# Nanobody design review: YCII-related domain-containing protein

The target was a YCII-related domain-containing protein from Pseudonocardiaceae.

Target sequence: MKYLMLAYTNAQAWQDTQANWDPNAPLPADVQAACDFYEQLGKELTESGEFVSTEGLADPSHTKTIRKRPGGPEVTDGPYAEVKEVLASYAIIDCESYDRAAEIGARIADAVGDTIEIRPIMDAFGAPDL

Starting nanobody, numbered sequentially: QVQLQESGGGLVQPGGSLRLSCAASGFTLDDYSVSWVRQAPGEGREWVSSIRSRTDITYYADSVKGRFTIARDNVKNTLYLLMDSLKSDDTAVYYCARTLFLSGYPSWGQGTQVTVSS

Co-folded model of the target and the binder:
Amino acid sequence: MKYLMLAYTNAQAWQDTQANWDPNAPLPADVQAACDFYEQLGKELTESGEFVSTEGLADPSHTKTIRKRPGGPEVTDGPYAEVKEVLASYAIIDCESYDRAAEIGARIADAVGDTIEIRPIMDAFGAPDL
Amino acid sequence: QVQLQESGGGLVQPGGSLRLSCAASGFTLDDYSVSWVRQAPGEGREWVSSIRSRTDITYYADSVKGRFTIARDNVKNTLYLLMDSLKSDDTAVYYCARTLFLSGYPSWGQGTQVTVSS
């Protein structure tokens, strides 16, 4: 079954990384270790056939929020709610079970400290108890 | 060893052409979305072009559309940027970047300098 994975990063840490961008400077040891972990996990999931897709997201300042209002849709800049965490990336994995998906999410959270949200992706043939 | 290595930059005259290369090692380039990003002196980063993982779907910034072509060679594991009709405001350090699995921080190369001057 396919699962949507969402990674949330601390908003201040996100801003600090963007403000201090320098690809010619050595990464801090913890940032380098996180990148090494992500690299290894990507290889493992490719070899197991569980890797479907992944993308990083732009800075939250590029977000638009659109709501139904009387007289037509309202468009506002920025995320739906102010939060201390930034939705930084997403992935889709295809796993034998939800327990396997949760195991992958737990490995990421433990290694990098991001908050991982996982939700099964409904197929065209059924929905879980909805 | 995982690495992105840019090359092919240099000094060219306006209206000239260059081909930038980004050689990838230690991972399969096609498994990830990859981009060219540039930075001129004293300016912020500017996204230039992207190619989506496992597809031939390409994207271009309006400032380069019709002049630049992004390409991926899966045999050589290399990303290219073919730059035609170069202008002085294309002068920048050009970086390649790719996504990591479920990471908000991409992997960056070290950059290659492009200078367009008469």

All structures and binding outcomes here were computed predictions, not measurements.

## Round 1: L102->Y

In the binder's CDR3, L102 lay against target M5, A7, Y90 and A91, with backbone hydrogen bonds to T54 and S89. Carrying L102->Y, the binder formed a far weaker predicted interaction than the starting design, which remained the incumbent. The variant could not be placed reliably, perhaps because tyrosine was too bulky for the pocket.

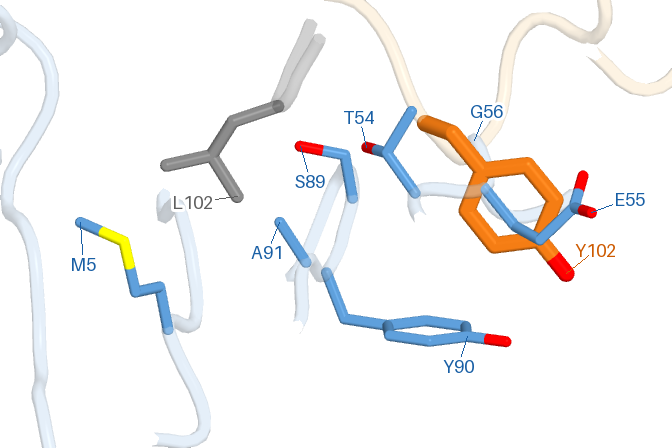
L102->Y laid onto the incumbent's pose, with the old side chain gray, the new one orange, and target M5, T54, S89, Y90 and A91 blue. Here and below, any dashes link polar atoms that lie close in one sampled model; only those that persist from model to model count as bonds in the text.

## Round 2: Y32->K

Y32, in CDR1, rested on target F51 and T54. The Y32->K variant's predicted engagement faded sharply, and the change was dropped. No dependable pose emerged. A flexible, charged lysine was probably a poor substitute for a ring beside target F51.

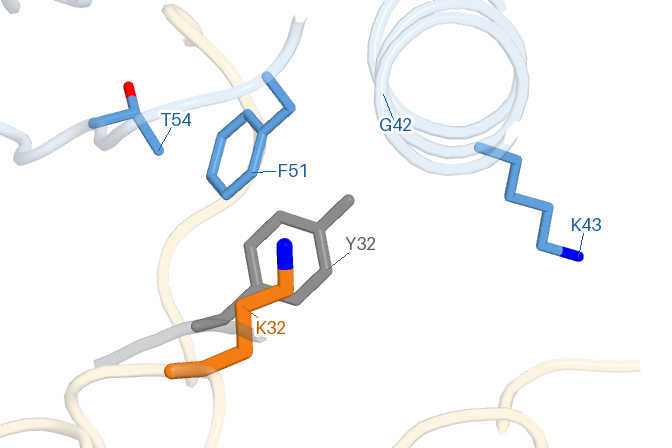
Y32->K with target G42, K43, F51 and T54.

## Round 3: R52->K/S53->G

CDR2 residues R52 and S53 both only grazed target E55. With R52->K/S53->G engineered in, the binder was predicted to be a tighter partner and became the incumbent.

K52 still grazed target E55, while G53 made no lasting contact. Binder R54 moved its hydrogen bond from the backbone of target V52 to that of F51, and binder S103 lost its backbone bond to target S89. Glycine may have let CDR2 settle differently, but neither change was tested alone.

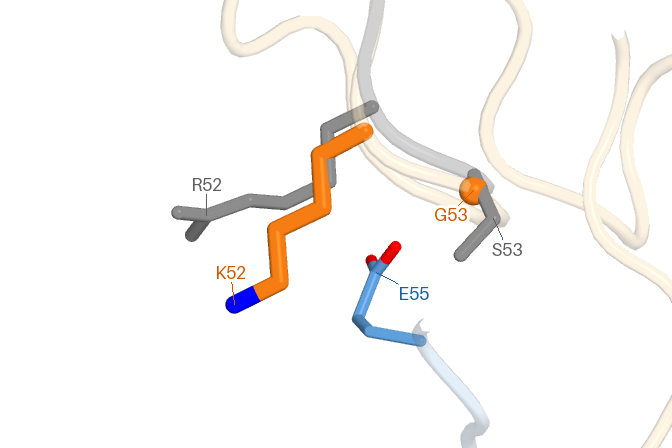
R52->K/S53->G with target E55.

## Round 4: T99->R

T99, in CDR3, lightly touched target T54, E55 and G56. Introduced into this binder, T99->R was an improvement for predicted binding and was carried forward with the CDR2 changes.

R99 only brushed target E55 and G56. A positive charge near that glutamate may have helped, although no salt bridge appeared.

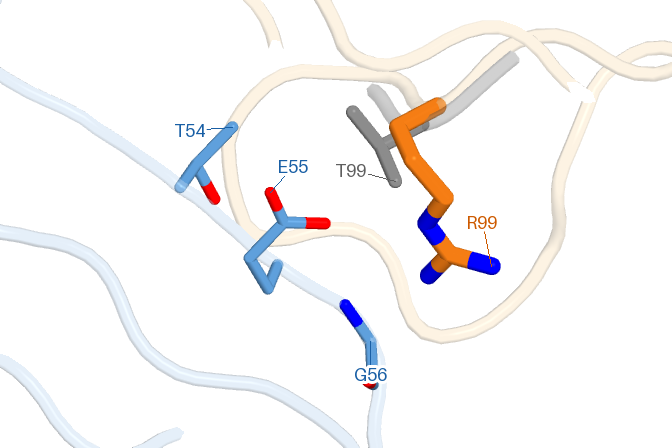
T99->R with target T54, E55 and G56.

## Round 5: G104->N/Y105->F

In CDR3, G104 skimmed target W14, A88 and S89, while Y105 lay against target T17, V31 and C35. The computed verdict on G104->N/Y105->F was strongly affinity-reducing, so the incumbent stood.

F105 kept the tyrosine's partners, and N104 hydrogen-bonded to target T9 and made a backbone bond to Q18. However, binder R45 and Q110 lost their bonds to target Q18 and N24. That exchange may have been unfavorable, but this round could not separate the two changes.

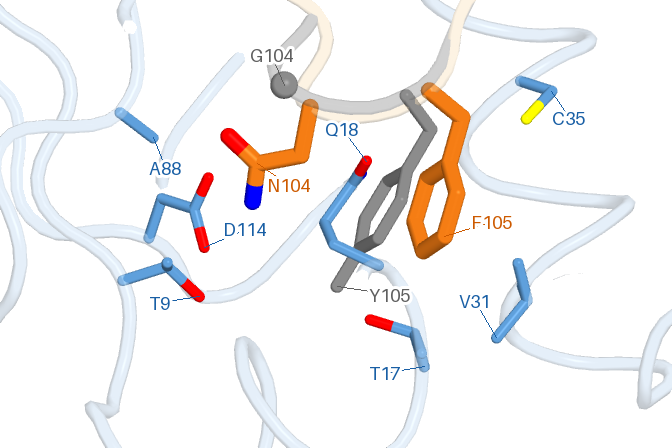
G104->N/Y105->F with target T9, T17, Q18, V31 and C35.

## Round 6: F101->Y

F101, in CDR3, sat among target L41, G42, L45, F51, A91 and I93. In short, the prediction for F101->Y was much worse, and phenylalanine stayed. The variant had no trustworthy pose. The added hydroxyl probably found neither room nor a polar partner in this hydrophobic pocket.

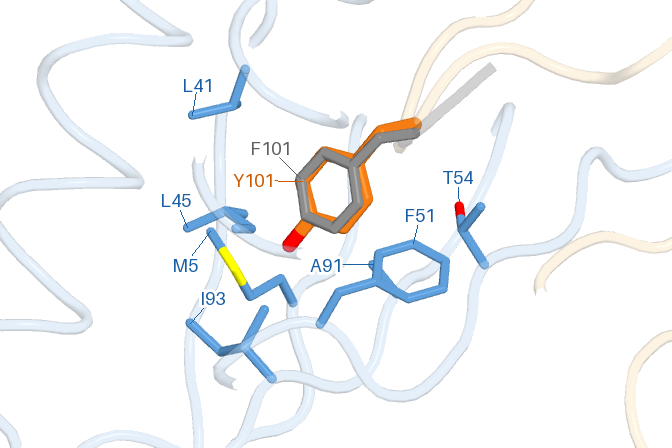
F101->Y with target L41, L45, F51, A91 and I93.

## Round 7: F101->I

This change replaced the same binder ring, lodged between the target's helix and strands. Carrying F101->I, the binder formed a far weaker modelled interaction than the incumbent, which was retained. Again no reliable placement emerged. Isoleucine is hydrophobic but smaller and branched, so the two substitutions together suggested a pocket selective for shape.

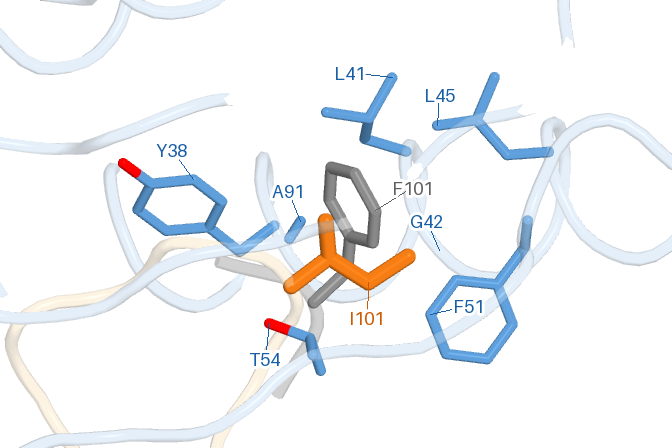
F101->I with target Y38, L41, L45, F51 and A91.

## Round 8: L102->S

The incumbent's L102 contacted target M5, A7, Y38, S89, Y90 and A91, with backbone bonds to T54 and S89. The L102->S variant's predicted engagement fell steeply, and leucine was kept. Its pose was uncertain. Serine likely underfilled a pocket that tyrosine had overfilled.

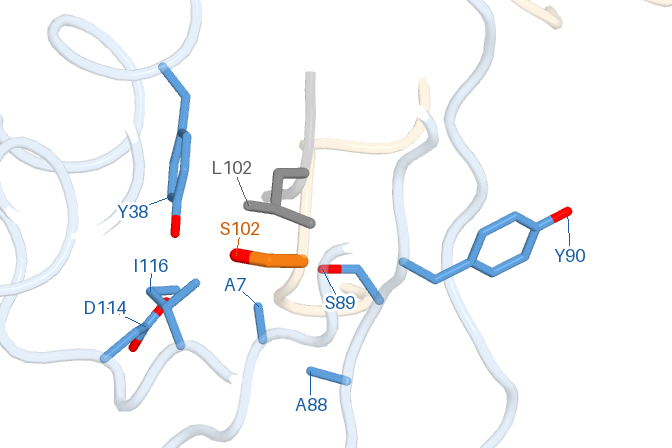
L102->S laid onto the incumbent's pose, with target A7, Y38, S89 and Y90.

## Round 9: D31->N

D31, in CDR1, made only glancing contact with target T46 and F51. With D31->N built in, the binder was expected to be a looser partner, and the incumbent held.

N31 hydrogen-bonded to target T46 and leaned on F51, but binder R54 lost both its hydrogen bond and its packing with that phenylalanine. The new contacts may have displaced more valuable ones.

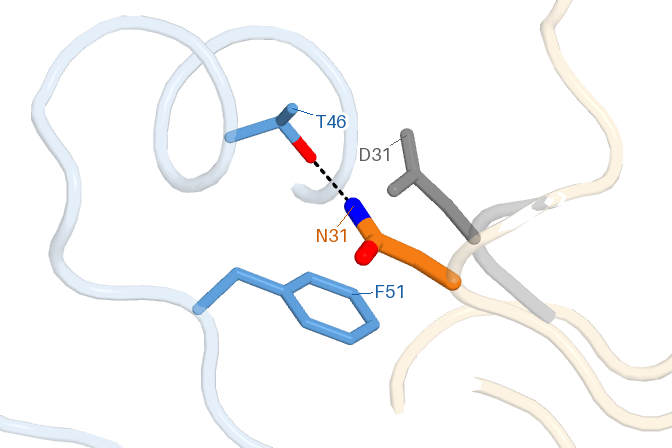
D31->N with target T46 and F51.

## Round 10: S103->A/G104->A

In CDR3, S103 rested on target Y38, and G104 brushed target W14, A88 and S89. Introduced together, S103->A/G104->A were a setback for predicted binding and were discarded.

A103 still met target Y38, and A104 settled against target W14, so the contacts did not explain the loss. The loop may have depended on serine's hydroxyl or glycine's backbone freedom.

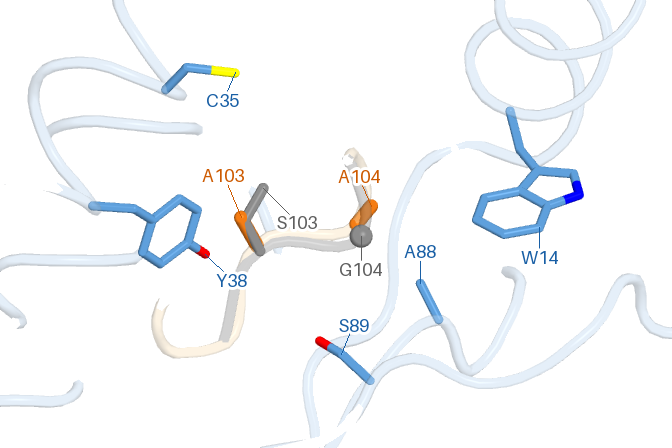
S103->A/G104->A with target W14, Y38, A88 and S89.

## Round 11: K52->R/Y105->L

K52, in CDR2, just reached target E55, while CDR3's Y105 covered target T17, V31 and C35. The prediction classed K52->R/Y105->L as affinity-reducing, and neither change was kept.

The restored R52 touched target E55 just as lightly, whereas L105 held only T17. Binder R99 gained packing against target G56. Losing the ring's reach was a plausible cause, though the reversion could have contributed.

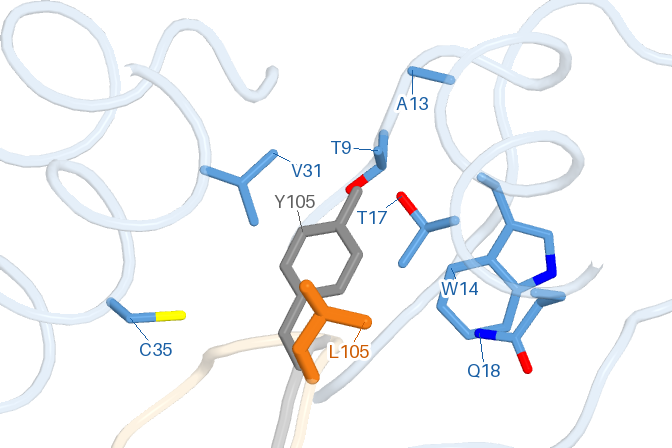
Y105->L with target T17, V31 and C35.

## Round 12: Y32->Q

The binder's Y32 still lay on target F51 and T54. Summed up briefly, Y32->Q was computed to be far worse, leaving the incumbent in place.

Q32 found no steady partner. Binder R54 lost its hold on target F51, and binder Q110 its bond to target N24, although binder R99 and L100 gained packing. As with lysine, removing the aromatic ring probably cost the binder its support at this patch.

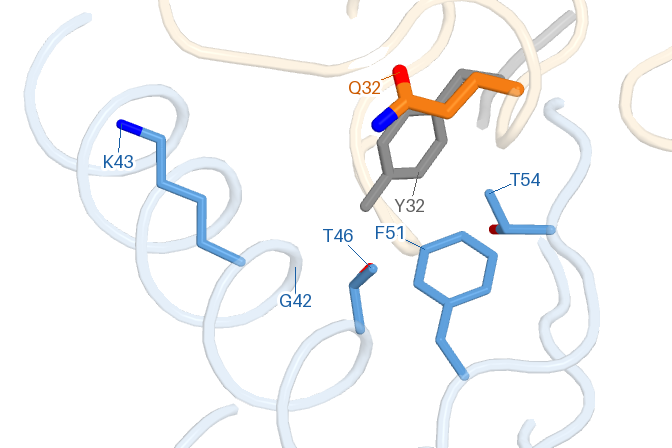
Y32->Q with target T46, F51 and T54.

## Round 13: S103->G

The binder's S103 sat against Y38 on a target helix. Carrying S103->G, the binder formed a much weaker predicted interaction than the incumbent, so serine stayed.

G103 only skimmed target Y38 and S89, while binder Q39, R99 and L100 gained packing on target W21, G56 and Y38, respectively. Glycine likely loosened the loop as well as surrendering a contact that alanine had preserved.

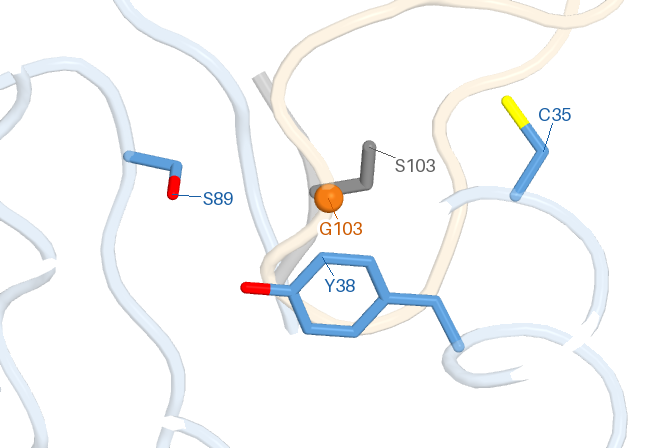
S103->G with target C35, Y38 and S89.

## Round 14: Y105->F

Binder Y105, lying across target T17, V31 and C35, was now changed alone. The Y105->F variant's modelled engagement faded markedly, and the incumbent remained.

F105 kept those partners and added target L27, and binder L100 picked up target Y38, so packing offered no explanation. The hydroxyl apparently mattered, despite showing no hydrogen bond to the target. Its removal could have sufficed for the loss in round 5, leaving the effect of G104->N unknown.

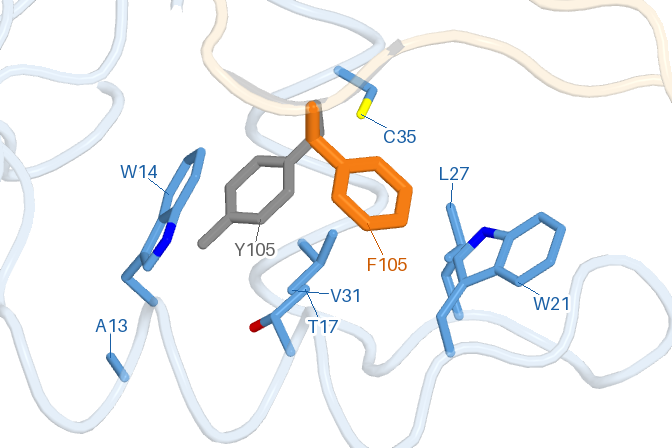
Y105->F with target T17, L27, V31 and C35.

## Round 15: S33->E/Y105->L

S33, in CDR1, hydrogen-bonded to target E55, and binder Y105 contacted target T17, V31 and C35. With S33->E/Y105->L engineered in, the binder was predicted to be a far looser partner and was set aside.

E33 put a negative charge close to target E55, and L105 again held only T17. Binder R54 and Q110 lost their bonds to target F51 and N24, while binder R99 and L100 gained packing. Repulsion probably compounded the loss of the ring, though neither change was isolated.

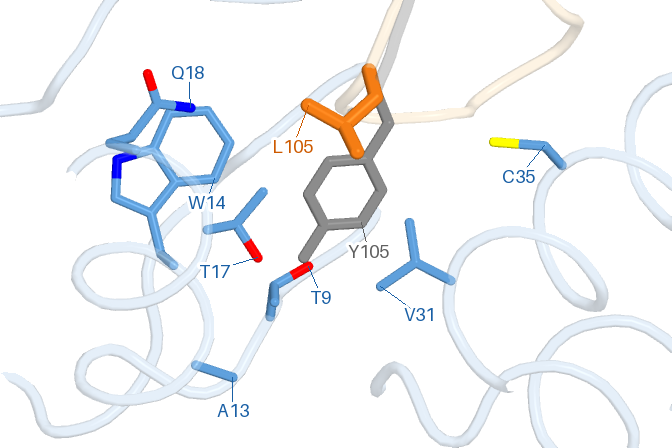
Y105->L with target W14, T17, V31 and C35.

## Final design: R52->K/S53->G/T99->R

The best design combined the changes from rounds 3 and 4. It had a confidently modelled interface and was predicted to bind better than the start.

Final sequence: QVQLQESGGGLVQPGGSLRLSCAASGFTLDDYSVSWVRQAPGEGREWVSSIKGRTDITYYADSVKGRFTIARDNVKNTLYLLMDSLKSDDTAVYYCARRLFLSGYPSWGQGTQVTVSS

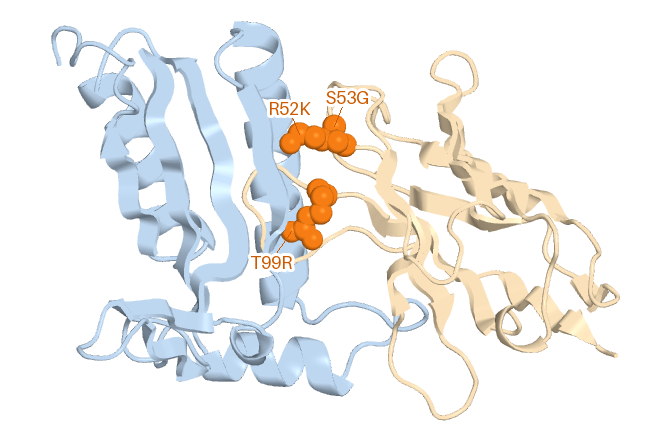
The final complex, with the target pale blue, the binder pale orange and the side chains changed by R52->K/S53->G/T99->R as orange spheres.

## What the predictions favored

The predictions favored an intact CDR3 core: phenylalanine at 101 in the hydrophobic pocket around target L41, L45 and F51, and leucine at 102 against the target's strands. They also preferred serine at 103 beside target Y38 and tyrosine, hydroxyl included, at 105. Binder G104 was never varied alone.

In CDR1, they favored aromatic Y32 on target F51 and, less certainly, a small hydrogen-bonding residue at 33. Binder R98's salt bridge to target E39 and the framework contacts around target W21 and P23 persisted, but those binder positions went untested.

Predicted gains came from lightly contacting positions near target E55: binder K52 with G53, then R99. The predictions argued against resizing the core side chains, removing the ring at binder position 32, and probably placing an acid beside target E55 or pulling binder R54 off target F51. Extra contacts alone were a poor guide, since several variants gained them while losing predicted affinity.